# Designing a minibinder against RuvC

The target is the crossover junction endodeoxyribonuclease RuvC from Rhodobacterales, an enzyme that cuts Holliday junctions in DNA. Its binding site combines helical surfaces, a short strand and a glycine-rich loop.

Target sequence: MQIIGIDPGLRKTGWGIVSVEGNIITHVSNGTLKSSESNDLSQRLLEIFVQLVKVIEDFKPEVAAVENTFINKDAAGALKLGQARAIALLAPAKLNLPVFEYAPNTIKKAVVGVGHADKLQVKTMVQIQLPKAKFDGQDSVDALSIALCHAYQYKNQDKLKRAISKAG

Starting binder, 79 residues in three helices: MSEESEEVLAKMRALGQLQGILAAPLSDEADELADELVSLLMKAYRAAKEGNAEEMERYIREARRIIRELVEIMEEEEQ

Structure prediction before any mutation:
Amino acid sequence: MQIIGIDPGLRKTGWGIVSVEGNIITHVSNGTLKSSESNDLSQRLLEIFVQLVKVIEDFKPEVAAVENTFINKDAAGALKLGQARAIALLAPAKLNLPVFEYAPNTIKKAVVGVGHADKLQVKTMVQIQLPKAKFDGQDSVDALSIALCHAYQYKNQDKLKRAISKAG
Amino acid sequence: MSEESEEVLAKMRALGQLQGILAAPLSDEADELADELVSLLMKAYRAAKEGNAEEMERYIREARRIIRELVEIMEEEEQ
């Protein structure tokens, strides 16, 4: 099963794809999508949307996972993030992918635990978990973290089902 | 990449992914063990990059002990 993780952003949107093959999660690909800062908002959203649709069409992941990020107190920044996030939800939905959303703390716990996790620690742990990954900036690290989070949630549900079956 | 380097990376990948699978559904009691496991894996990774195979293997052994403890907690919480 291939999972695309999407880290929304108007200027940069990160994406990362992993494959769950039996008991192993492997790196497939990752990258960063950019919009032109000189273009109007509608054009920038379209630029991200078109690029994201192309990634999904090229790699044909079966599931999309998106971060459900806090909207901070900066109203302008929060609005732009929400608009970029809407594009990150819309693109996979247009292509009939089931879309799952994860809170930032859920993603962090899955990849680096609940303790102190700065950007370097997150990058190191993602590299450990996906040794063949070659990152394209922090946005692709964050996107791969989102994909890993979903992969772990998927595998945990299967593990729980097997444990319940053994008890019954 | 050498066979030893690939084997090392595969060991650390397996332990890191087990950390993610086992720690995500567990209670706050497991959080300290999960954080210790993350610390050990990062130390093993650094030791491997520095070519210190003895230290790397020691940290991996400690990480495996933590995995066993997490599995025990998981089995108790599933009852």

Every structure here is computed, and each change's effect is inferred from how a model rates the interface, not from measurement.

## Mutant 1

Q: What does Q19M in the binder's first helix do?

A: The modelled interface improves. Gln19 only grazes the target, whereas methionine packs against the target's Val111. A less polar side chain may settle more easily beside this valine. The change is kept.

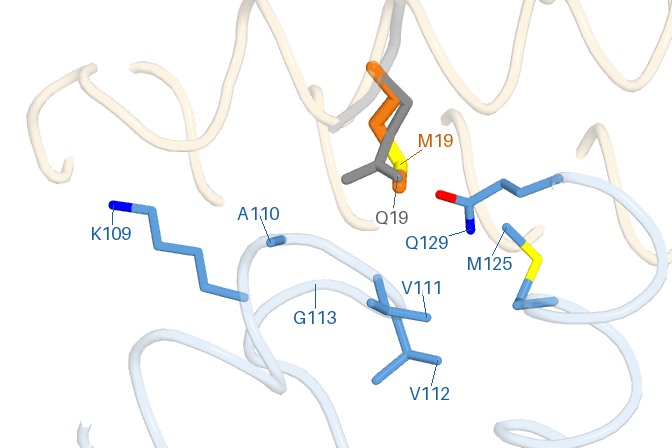
Q19M near the target's Val111 and Met125, with the old side chain gray, the new one orange and target residues blue. Each close-up shows one of several predicted models, with close polar atoms joined by dashes; the text follows the consensus of the predictions, so the two can differ.

## Mutant 2

Q: How does R13Q+V38A+M42I compare with the best design so far?

A: It ranks higher, and all three changes carry forward. In helix 1, Gln13 keeps arginine's contacts with the target's Gln129 and Pro131, adds Ile24, and hydrogen-bonds to the backbone of Ile25 and Gln129. In helix 2, Ala38 and Ile42 keep their predecessors' partners, including the target's Met125. The new hydrogen bonds are a plausible cause, but this mutant cannot separate the changes.

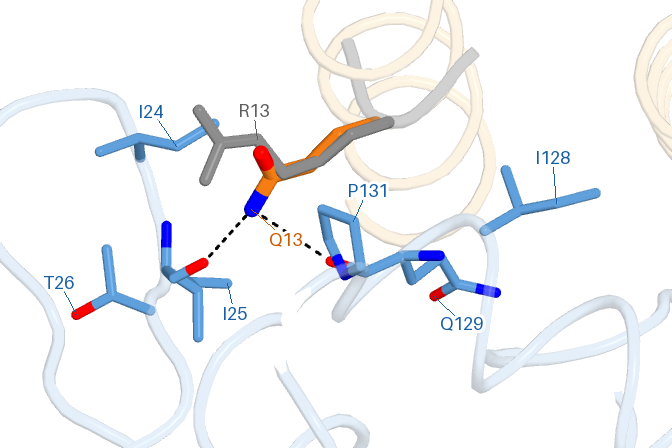
R13Q beside the target's Ile24, Ile25, Gln129 and Pro131.

## Mutant 3

Q: What follows from L22N in helix 1?

A: The binder is predicted to bind much more weakly, so Leu22 stays. Leucine has no steady target contact, and asparagine merely brushes the target's Ile164. The contacts do not explain the drop; leucine may support the binder's own fold.

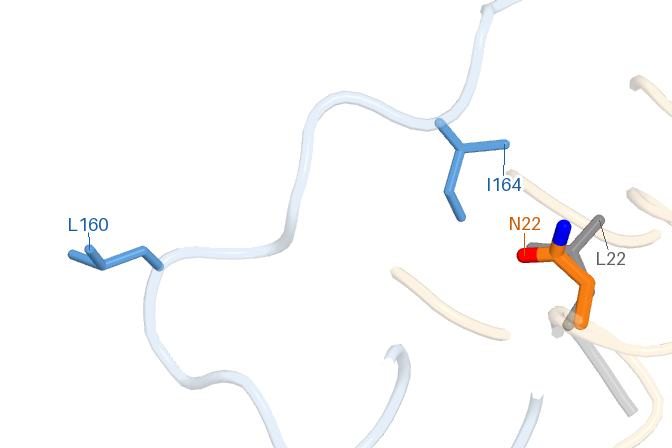
L22N near the target's Leu160 and Ile164.

## Mutant 4

Q: How does D35G in helix 2 fare?

A: It ranks about the same and is not kept. Asp35 packs against the target's Val114 and hydrogen-bonds to the backbone of Val114 and Gly115. Glycine gives up these bonds, while the binder's Ala34 gains contact with the target's Gly113. The bonds appear dispensable here.

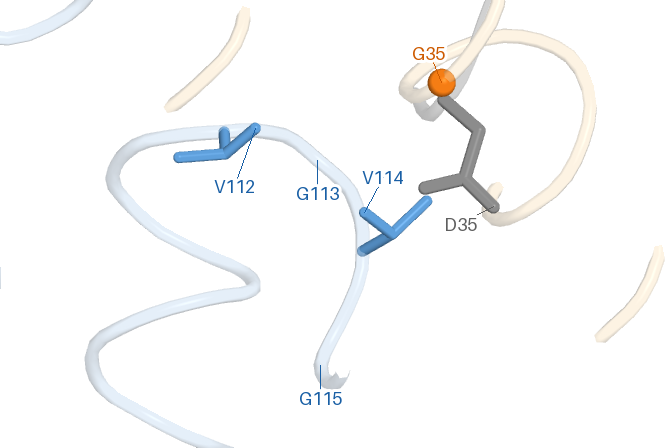
D35G beside the target's Gly113, Val114 and Gly115.

## Mutant 5

Q: What is the effect of R64F in helix 3?

A: Predicted binding is essentially unchanged. Neither side chain makes steady contact with the target, so the aromatic ring adds no packing there. Arg64 stays.

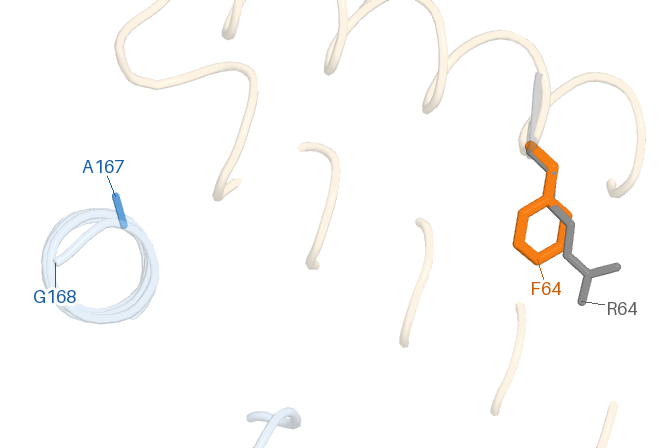
R64F with the target's Ala167 and Gly168.

## Mutant 6

Q: What happens with A24L at the end of helix 1?

A: The binder is predicted to bind more tightly. Alanine hardly reaches the target's Gln153, while leucine packs against Ala110, Tyr152 and Gln153, probably filling space left empty before. The binder's Leu26 also regains a backbone hydrogen bond to the target's Lys109. This becomes the best design so far.

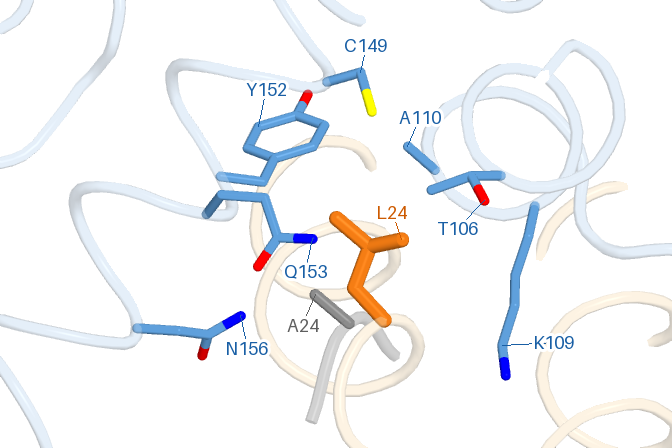
A24L among the target's Ala110, Tyr152 and Gln153.

## Mutant 7

Q: Where does M12R+L24V+L41R rank?

A: Far lower, and it is discarded. Beforehand, the binder's Met12 grazes the target's Ile128, Leu24 packs against Ala110, Tyr152 and Gln153, and Leu41 in helix 2 rests on Met125. The mutant cannot be placed reliably on the target, so its contacts are unknown. Charges facing hydrophobic residues could be responsible, as could the shorter valine.

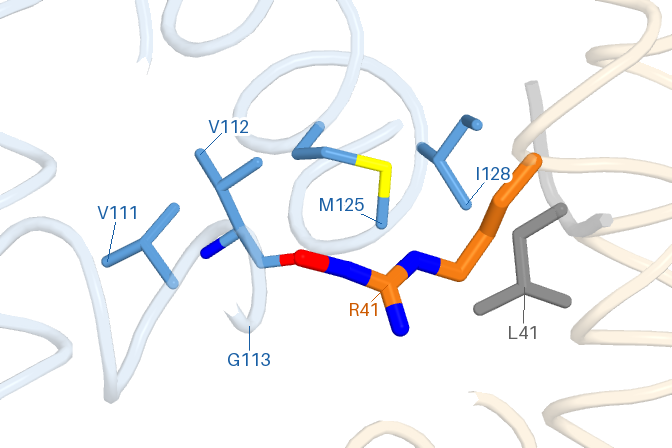
L41R with the target's Val112, Met125 and Ile128.

## Mutant 8

Q: What does D35M do in helix 2?

A: The modelled interface holds level. Methionine keeps the packing against the target's Val114 but loses aspartate's hydrogen bonds to the loop backbone. Together with the glycine result, this suggests a tolerant position. Asp35 is retained.

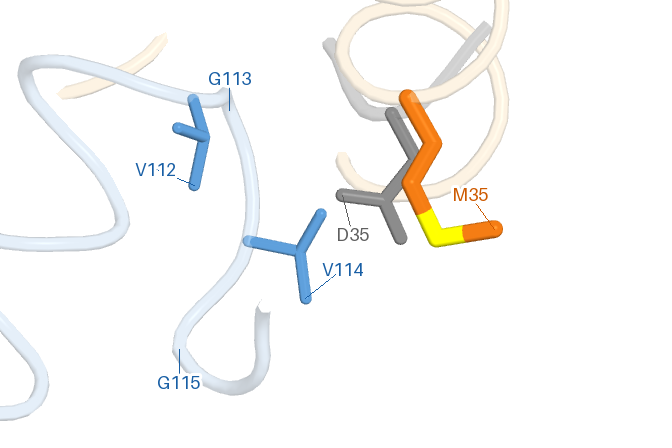
D35M beside the target's Val114 and Gly115.

## Mutant 9

Q: How does S5E+M19H+S39D compare with the best design so far?

A: It ranks higher, and all three changes are kept. Binder position 5 makes no steady target contact either way. Met19 packs against the target's Val111, Val112 and Met125, but histidine keeps only Val112. In helix 2, Asp39 hydrogen-bonds to the target's His116, where serine had no steady partner.

Elsewhere, the binder's Met12 gains packing against the target's Ile128, while Asp31 loses its salt bridge to the target's Lys109. No single change can be credited.

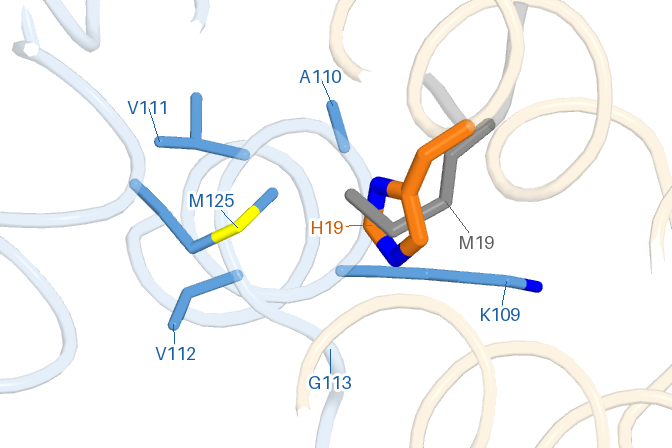
M19H near the target's Val111, Val112 and Met125.

## Mutant 10

Q: What comes of E6R in helix 1?

A: The ranking hardly moves, and Glu6 stays. Neither residue has a steady target partner, which may be why reversing the charge matters little. The binder's His19 gains a hydrogen bond to the backbone of the target's Ala110, without evident benefit.

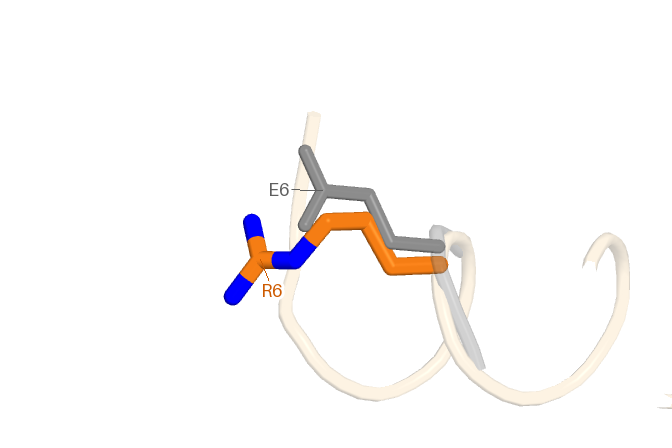
E6R, with no target residue close enough to draw.

## Mutant 11

Q: How does A34S+R46E+E55K fare?

A: Predicted binding stays about level, and none of the changes is kept. In helix 2, Ser34 skims the target's Gly113, where alanine had no steady contact, and position 46 trades a faint contact with the target's Leu120 for one with Thr124. Position 55 in helix 3 has no steady partner either way. All three seem peripheral.

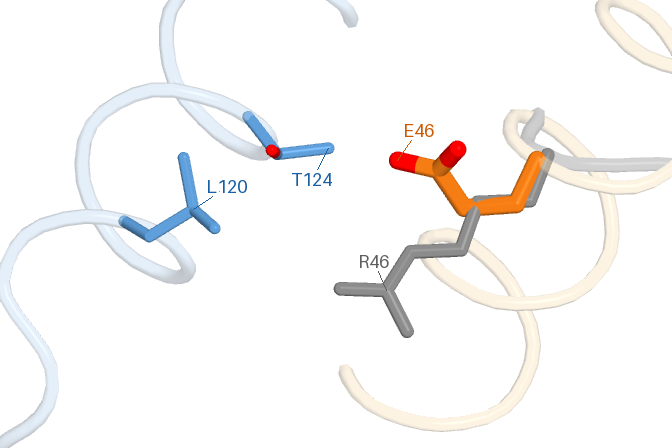
R46E near the target's Leu120 and Thr124.

## Mutant 12

Q: What is the effect of R58K in helix 3?

A: The modelled interface is much as before. The change preserves a positive charge at a position where neither side chain engages the target. Arg58 remains.

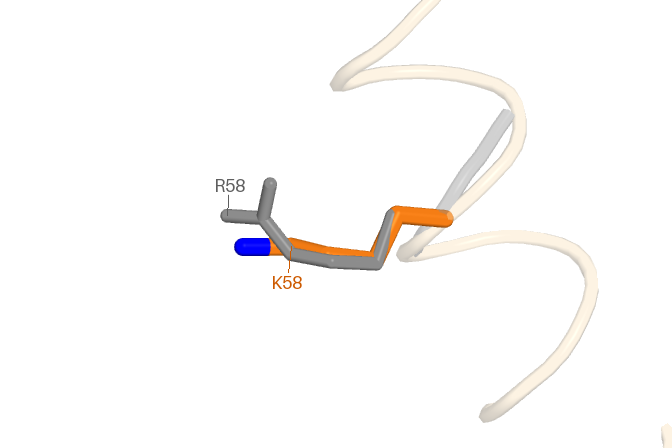
R58K, with no target residue near enough to show.

## Mutant 13

Q: What follows from Q13V+G16T+E78Q?

A: The modelled interface deteriorates sharply, and the mutant is dropped. Of glutamine's target partners, Val13 keeps only Pro131, and its side chain cannot hydrogen-bond. Nearby, Thr16 packs against the target's Ile128 and Gln129, which glycine only grazed. Position 78 in helix 3 has no steady contact before or after. Lost hydrogen bonds or crowding at position 16 could each contribute.

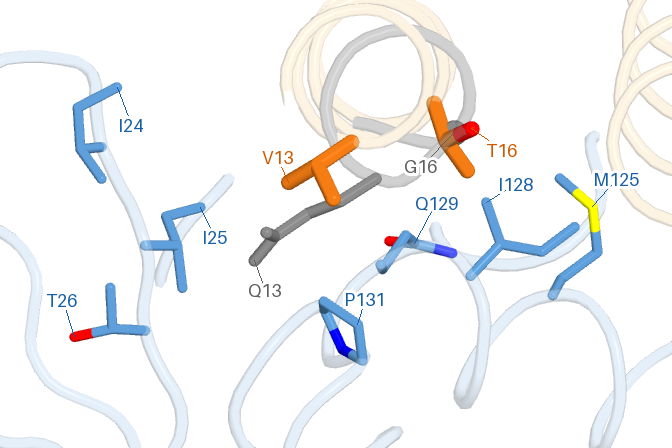
Q13V and G16T beside the target's Ile25, Ile128, Gln129 and Pro131.

## Mutant 14

Q: Where does D39L in helix 2 rank?

A: About level with the best design so far, so Asp39 stays. Leucine loses the hydrogen bond to the target's His116 and only brushes Gln121. That bond alone is therefore unlikely to explain the gain in mutant 9.

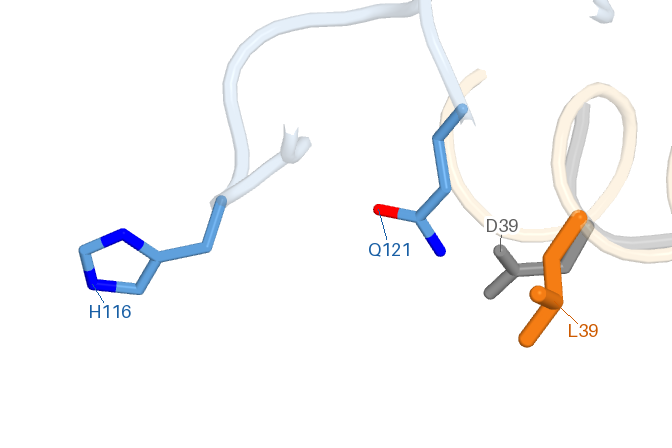
D39L with the target's His116 and Gln121.

## Mutant 15

Q: What does Q13L do in helix 1?

A: The binder is predicted to bind more weakly. Leucine still packs against the target's Ile24 and Pro131, but loses the Gln129 contact and both backbone hydrogen bonds. The binder's Gln17 also loses contact with the target's Ile24. This single change suggests that glutamine's amide supplies something hydrophobic packing cannot replace. Gln13 is retained.

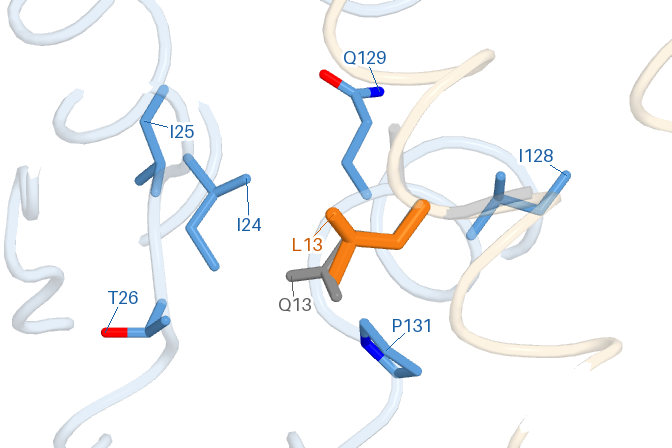
Q13L beside the target's Ile24, Ile25, Gln129 and Pro131.

## Mutant 16

Q: What happens with L26V in the loop after helix 1?

A: It ranks lower and is not kept. Leu26 hydrogen-bonds through its backbone to the target's Lys109, which valine scarcely touches. The binder's Pro25 also loses its packing against the target's Asn156. Valine branches close to the backbone and may shift the loop.

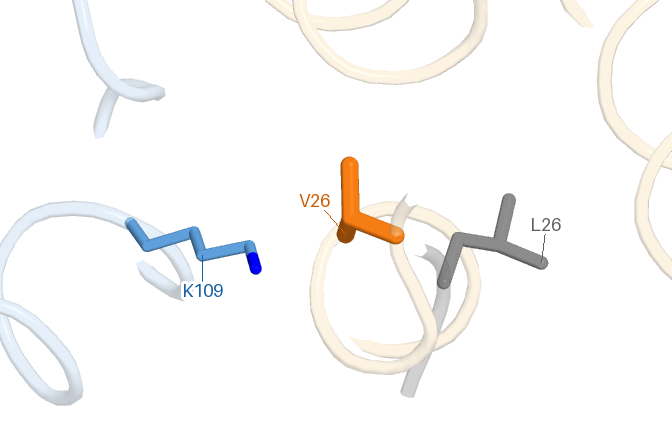
L26V beside the target's Lys109.

## What the target wants

The best design overall is mutant 9, which carries S5E+R13Q+Q19H+A24L+V38A+S39D+M42I relative to the start. It ranks far higher than the starting binder, and its interface is predicted with confidence.

Final sequence: MSEEEEEVLAKMQALGQLHGILALPLSDEADELADELADLLIKAYRAAKEGNAEEMERYIREARRIIRELVEIMEEEEQ

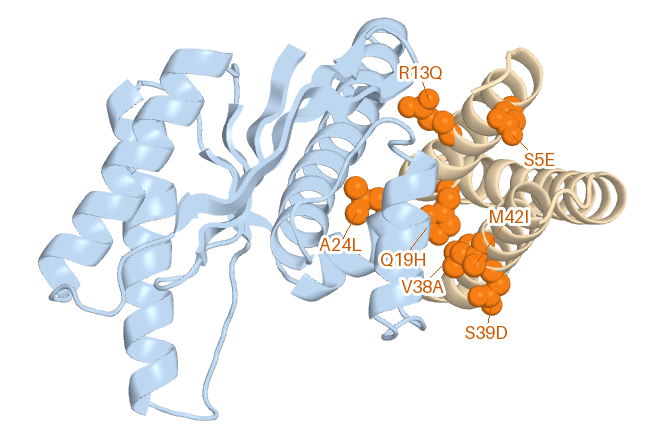
The final complex, with the target pale blue, the binder pale orange and side chains that differ from the start as orange spheres.

In helix 1, the predictions favor glutamine at binder position 13, hydrogen-bonding to the backbone of the target's Ile25 and Gln129. The binder's Gln17 bonds to the same residues but was never varied. Position 24 favors leucine over alanine against the target's Ala110, Tyr152 and Gln153. Position 19, beside the target's Val111 and Val112, favors methionine over glutamine, while histidine appears only in a combined gain. Leucine is preferred at positions 22 and 26.

In helix 2, the binder's Ala38, Leu41, Ile42 and Tyr45 cover the target's Thr124, Met125 and Ile128, suggesting a need for largely hydrophobic side chains. Positions 35 and 39 tolerate losing their hydrogen bonds, and the changes tried in helix 3 bring no predicted gain.

The predictions argue against leucine at binder position 13, asparagine at 22 and valine at 26. Arginine at 12 or 41, valine at 13 or 24, and threonine at 16 also warrant caution, though each was tested only in combination.